# Fitting a nanobody to a helical site on a DUF1436 protein

An isoleucine on one of the target's helices sat at the center of this site, with four side chains of the starting nanobody gathered around it. The target was a DUF1436 domain-containing protein from Bacillota. All structures, and all verdicts on whether a substitution helped binding, were computed rather than measured.

Target sequence: MDKEFYTISVYVDKDENLIGIPCGESDKYQIADIDTVFLLNAPYTDKVLENYIEKVINACYTKKHNDNVETSTIERYTKKKGFVNATRDYTMISIVKTKTNYSLMPTFNDYEKGPLAIDDDEHILPLNYQEGEMSEVIRGFIEIYLKANMFYKEKAELEAEKNNKN

Starting nanobody: DVQLVESGGGLVQAGGSLRLSCAASGFTFNSYLMYWGRQAPGKGREWVSFISSSGIVTAYASSVKGRFTISRDNAKNTLYLQMNNLKPEDTALYYCAKDTSGTYEPSGISWGQGTQVTVSS

Structure prediction before any mutation:
Amino acid sequence: MDKEFYTISVYVDKDENLIGIPCGESDKYQIADIDTVFLLNAPYTDKVLENYIEKVINACYTKKHNDNVETSTIERYTKKKGFVNATRDYTMISIVKTKTNYSLMPTFNDYEKGPLAIDDDEHILPLNYQEGEMSEVIRGFIEIYLKANMFYKEKAELEAEKNNKN
Amino acid sequence: DVQLVESGGGLVQAGGSLRLSCAASGFTFNSYLMYWGRQAPGKGREWVSFISSSGIVTAYASSVKGRFTISRDNAKNTLYLQMNNLKPEDTALYYCAKDTSGTYEPSGISWGQGTQVTVSS
Repeated sequence: MDKEFYTISVYVDKDENLIGIPCGESDKYQIADIDTVFLLNAPYTDKVLENYIEKVINACYTKKHNDNVETSTIERYTKKKGFVNATRDYTMISIVKTKTNYSLMPTFNDYEKGPLAIDDDEHILPLNYQEGEMSEVIRGFIEIYLKANMFYKEKAELEAEKNNKN
Repeated sequence: DVQLVESGGGLVQAGGSLRLSCAASGFTFNSYLMYWGRQAPGKGREWVSFISSSGIVTAYASSVKGRFTISRDNAKNTLYLQMNNLKPEDTALYYCAKDTSGTYEPSGISWGQGTQVTVSS
């Protein structure tokens, strides 16, 4: 491993289908998404899921970020204008491989800002994690932050009701 | 028949601790996200803590984070809530709940009768 960080964004839809987007070098940002998308449709086994995650990580730095394009890869893939609009129907999991560990970070969808990190709920795994350990973390994030959707859905509905009252 | 039976509530002084239990039967416990909610007198129902089906991932309401710990024993079909450094505002009926299918549909939630926690100042 010749880079300090291998970062991927994993977008999960309501059916638990995955869109994985690796990172690459950028002259403007140092590290940013690349124009490569990896799909995995549910259902998947623990092994298939974990192999998929490693495949996306291994695609990091295989291309450079295109600094001449103002849209993110998820915007171009979904064909929706604006990062918030493109990500609204997904929960995003940020996964970072370092020289010593993996960091798995859940997010919630802010109505105005899009996916925001939930720092207190970060999970760290060793590089030699056992089969199923990473899958259990990812599935737990899906259960809580996608399916329960308590942080985002309730807040957005309450704000919409407040704004529509006369 | 899904059954959720809470226990471990009681009267405790501020700063004290309680451990709640929820005995579950009538469904495959280790396949479902479980959570604790509470309802204080004259207030709406609020969620307290969630735990994934495996028990690996947890989440907490900001008002209890750092003080409460949710856990589960999938071999015993039991959900727990360890409550430390209790405050008068934690006074409520505490209930465990099962999400019906791992979906977010509120009408499909099964929940118990609850156990009363009263925290005196």

Numbering runs sequentially along each chain and follows no antibody scheme, and the central isoleucine is target I144. Each variant was built on, and compared with, the best design so far, called the baseline.

## T58M

Binder T58, in CDR2, only grazed target D121, I144 and Y145. Under T58M, predicted affinity hardly moved, and the baseline stayed as it was. Methionine still just brushed D121 and I144, while the pose shifted and binder S52 lost its contact with target G140. The longer side chain apparently found nothing useful to fill.

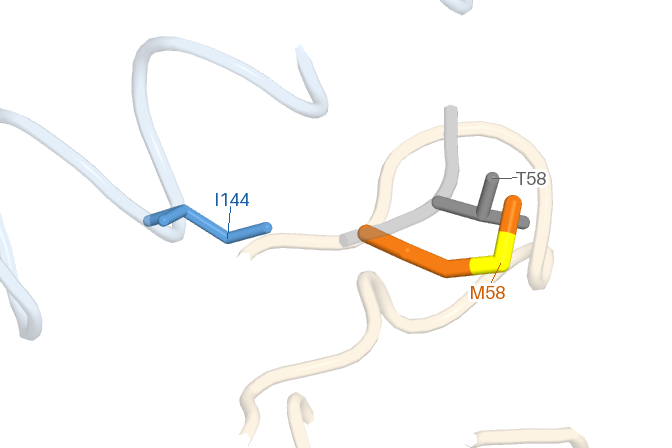
T58M beside target I144, with the old side chain in gray, the new one in orange and the target in blue. These views use one predicted model apiece and draw its polar contacts as dashes; only those that persist from model to model count as bonds in the text.

## L33P

Binder L33, in CDR1, rested against target E143 and I144. The thing to know about L33P is that it weakened the predicted interaction. The variant could not be placed reliably on the target. Proline has less reach than leucine and restricts the backbone, and either effect may have mattered.

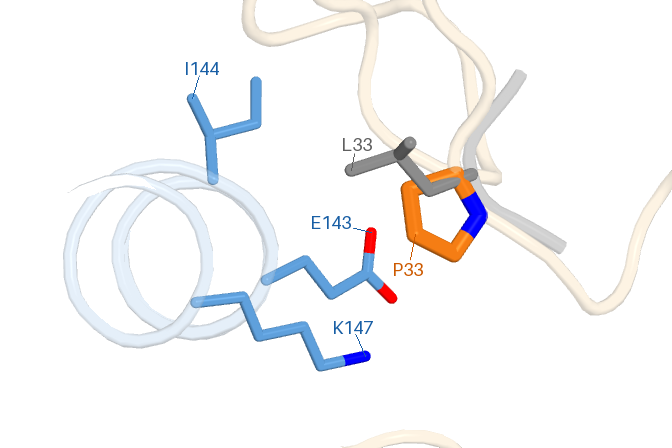
L33P with target E143, I144 and K147.

## L33F and F50Y

Two binder residues flanking target I144 changed together: L33, which also touched E143, and F50 in CDR2, which also touched A148. The variant was predicted to lose a great deal of affinity, and no dependable pose emerged. Added bulk, or a hydroxyl against a nonpolar patch, could have spoiled the fit, but neither substitution was tested alone.

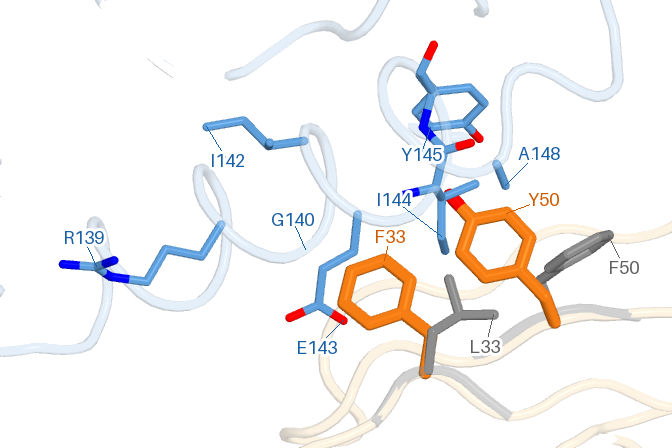
L33F and F50Y laid onto the earlier design's pose, with target residues including E143, I144 and A148.

## V57L

Binder V57, in CDR2, nestled among target H123, V137, G140, F141 and I144. Under V57L, computed affinity fell sharply, and the binding geometry became uncertain. Leucine is also hydrophobic, so shape was the likely problem: it is one carbon larger and branches farther out, which a snug pocket may not accommodate.

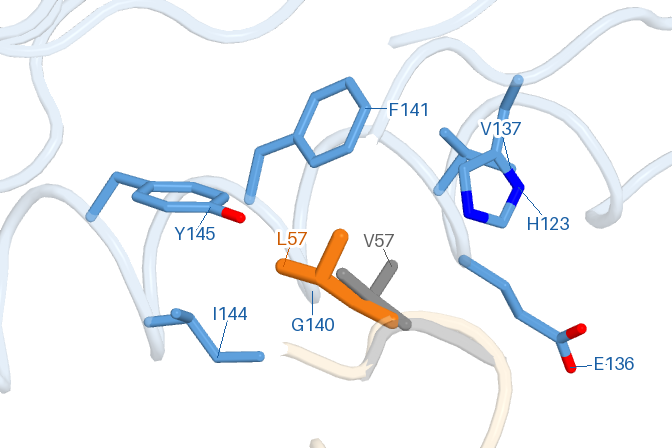
V57L laid onto the earlier design's pose, among target residues including H123, V137, G140, F141 and I144.

## F50I and S53Y

Binder F50 covered target I144 and A148, while S53 in CDR2 made hydrogen bonds to target E143, including through the backbone. The main point about F50I with S53Y is that the pair greatly weakened the modelled interaction. There was no trustworthy pose to inspect. Losing the aromatic ring and replacing the small hydrogen-bonding serine were both plausible causes.

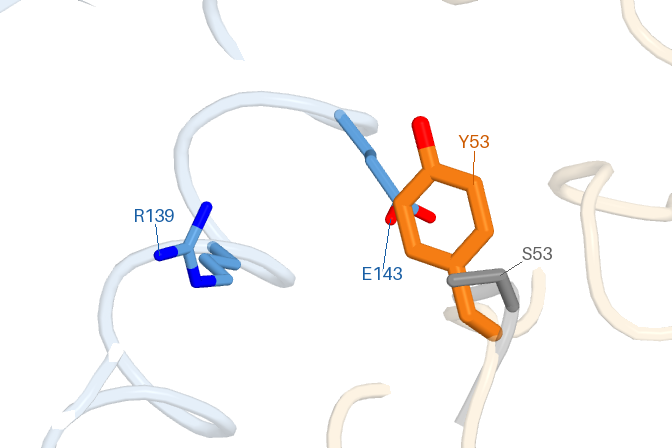
S53Y laid onto the earlier design's pose, near target R139 and E143.

## S53R and V57A

Binder S53 held target E143, and V57 filled the pocket beside target I144. The S53R and V57A variant was expected to bind far more weakly, and its placement was unresolved. Arginine can pair with glutamate but may have been too long for a partner this close, while alanine probably left the pocket underfilled.

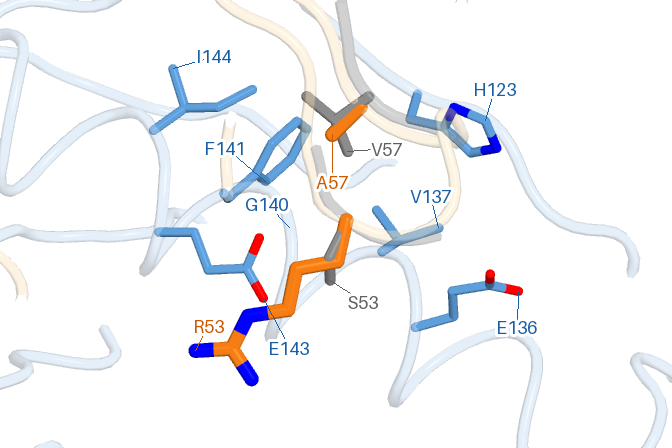
S53R and V57A with target residues including H123, V137, E143 and I144.

## I56V and T103K

Binder I56, in CDR2, lay against target E136, and T103, in CDR3, skimmed target K147. Under I56V and T103K, predicted affinity rose, and both substitutions entered the baseline.

V56 kept the E136 contact, added packing against target V137 and made a backbone hydrogen bond to target H123. K103 had no consistent partner. Trimming a carbon at position 56 may have let CDR2 settle closer, although a contribution from the lysine could not be excluded.

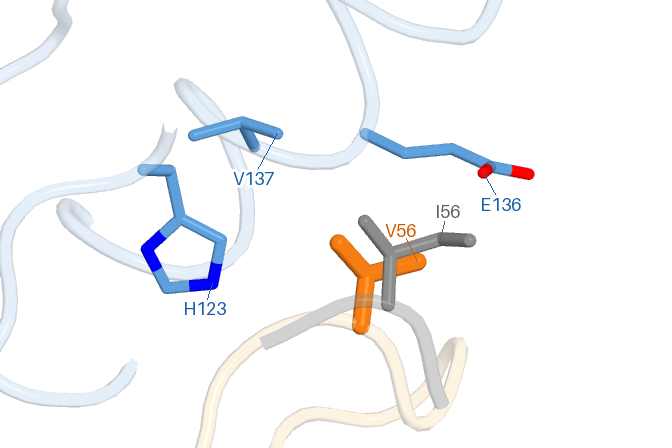
I56V with target H123, E136 and V137.

## S101T

Binder S101, in CDR3, had no lasting contact with the target. The upshot of S101T was that it left the predicted interaction about the same, so it was not kept. Threonine found no partner either, suggesting that its extra methyl had little to offer. The pose shifted, and binder S52 came away from target G140.

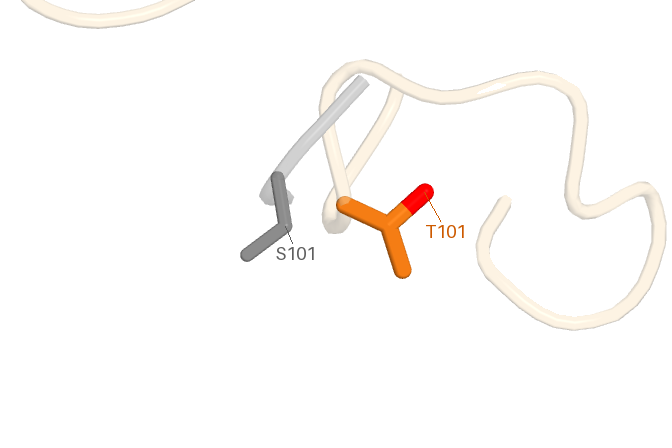
S101T, with no target residue close enough to be drawn.

## S53T and Y104L

Binder S53 was hydrogen-bonded to target E143. Y104, in CDR3, had leaned on target K147 in the starting design but had no stable contact in this baseline. The S53T and Y104L variant was predicted to lose affinity.

T53 preserved the hydrogen bonds and added packing against E143, and L104 stayed unengaged. However, binder S52 lost target G140, and binder V57 lost target H123. Threonine's methyl may have nudged CDR2 out of place, though removing the tyrosine could also have acted indirectly.

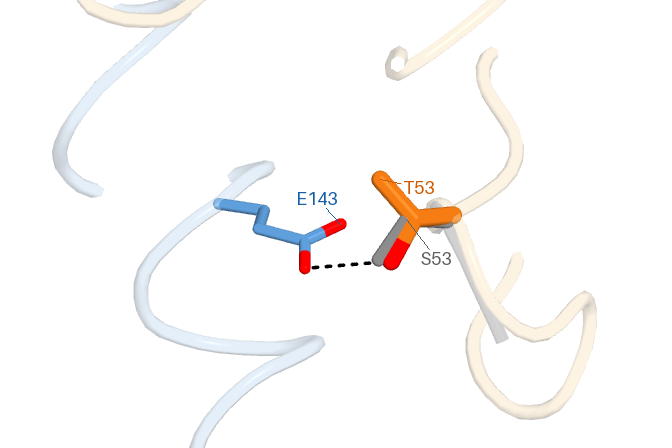
S53T with target E143.

## T100S and G102N

In the binder's CDR3, T100 had no regular target partner, and G102 just reached target K147. Under T100S and G102N, computed affinity moved upward, and both were carried forward. S100 still made no steady contact and N102 only brushed K147, so the contacts did not explain the gain.

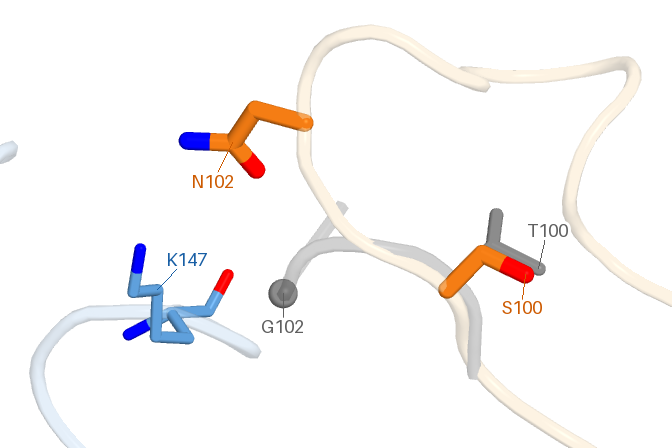
T100S and G102N near target K147, with the old binder laid onto the new pose.

## S54R and E105D

Binder S54, in CDR2, lightly touched target E136, while E105, in CDR3, made no persistent contact. The thing to know about S54R with E105D is that it severely weakened predicted binding. No convincing pose remained. Despite the nearby negative charge, arginine may have been too bulky for this turn, but its effect could not be separated from that of E105D.

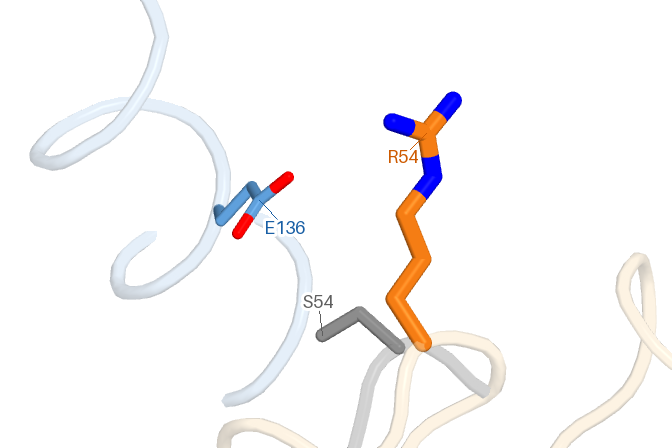
S54R with target E136.

## V56T and N102F

Binder V56 contacted target H123, E136 and V137, and N102 sat at the edge of target K147. The V56T and N102F variant was predicted to lose much of its affinity, and it could not be positioned with confidence. Threonine resembles valine in shape but puts a hydroxyl where nonpolar packing may have been needed. Phenylalanine might also have crowded CDR3.

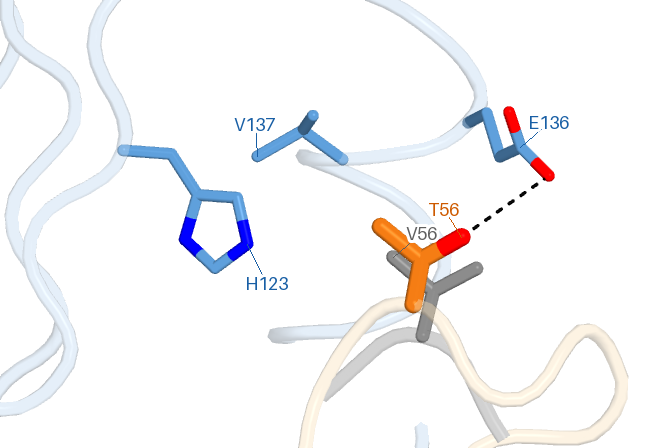
V56T with target H123, E136 and V137.

## S54Y

Binder S54, with its glancing contact to target E136, now changed alone. Under S54Y, modelled affinity dropped steeply, leaving no reliable pose. Together with the arginine variant, this suggested that the turn needed a small residue. A position that hardly touches the target is not necessarily free to vary.

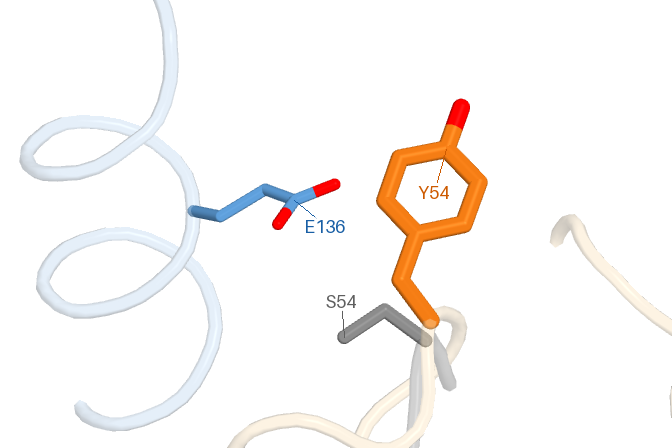
S54Y with target E136.

## N102D

Binder N102 made only marginal contact with target K147. The main point about N102D is that it strengthened the predicted interaction, and the variant became the baseline.

D102 packed against K147 and formed a salt bridge with it. The pose shifted as well: binder Y35 met target M150, framework W47 met target F151, and framework K65 gained a salt bridge with target D121. Aspartate is nearly the same size as asparagine, so its negative charge was the likely cause, perhaps drawing the binder into a broader fit.

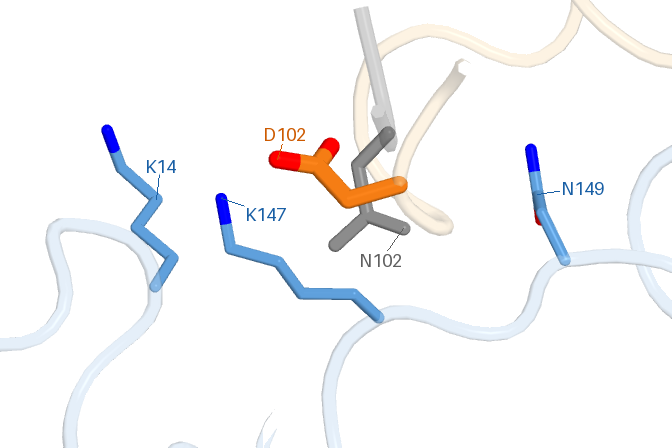
N102D with target K14, K147 and N149, with the old binder laid onto the new pose.

## S53F and Y104K

Binder S53 still hydrogen-bonded to target E143, and Y104 now rested on target K14. The S53F and Y104K variant was expected to suffer a large loss of affinity and was not kept. Its pose was uncertain. Phenylalanine lacks serine's hydroxyl, and lysine would bring a positive charge near K14, so either could have contributed.

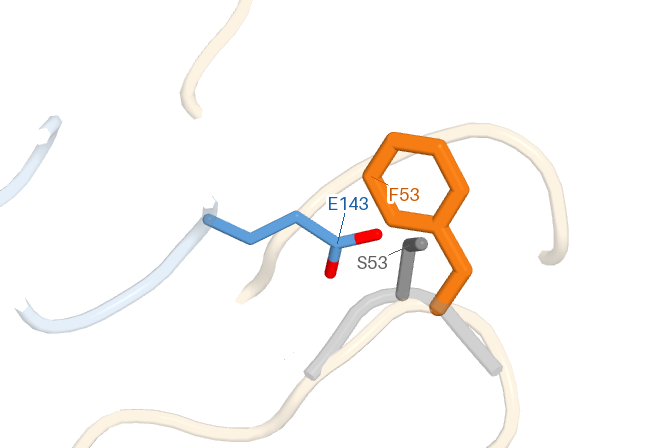
S53F with target E143.

## What the predictions favored

The best design overall was the N102D variant, which differed from the start by I56V, T100S, G102D and T103K. Its predicted binding was far better than the starting nanobody's, with moderate confidence in the modelled interface.

Final nanobody: DVQLVESGGGLVQAGGSLRLSCAASGFTFNSYLMYWGRQAPGKGREWVSFISSSGVVTAYASSVKGRFTISRDNAKNTLYLQMNNLKPEDTALYYCAKDSSDKYEPSGISWGQGTQVTVSS

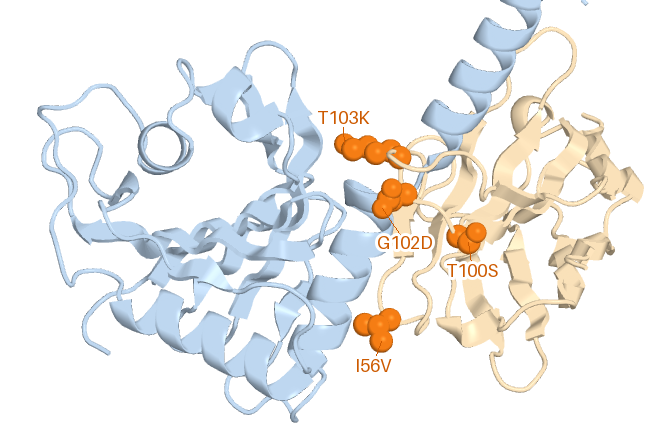
The final complex, with the target in pale blue, the binder in pale orange and the side chains that differ from the start as orange spheres.

The predictions favored a closely fitted hydrophobic core around target I144, made of binder L33, F50 and V57, with valine clearly preferred to leucine at 57. The neighboring CDR2 positions did best with compact side chains: serine at 53 to hydrogen-bond with target E143, serine at 54, and valine at 56 against target E136 and V137, with a backbone hydrogen bond to H123.

Beyond that core, they favored a negative charge at binder position 102 to pair with target K147. In the final model, binder Y35, W47 and I109 covered the target's N149 to F151 stretch, and binder D99 and S101 hydrogen-bonded to N149. Binder K103 and Y104 lay against target Y152 and K14, respectively, and binder K65 engaged target D120 and D121.

The substitutions to avoid, on single-change evidence, were proline at 33, tyrosine at 54 and leucine at 57. Paired changes also argued, less firmly, against bulk at 53, a polar residue at 56 and replacing F50. Overall, the predictions favored keeping CDR2 compact and matching the target's charge from CDR3.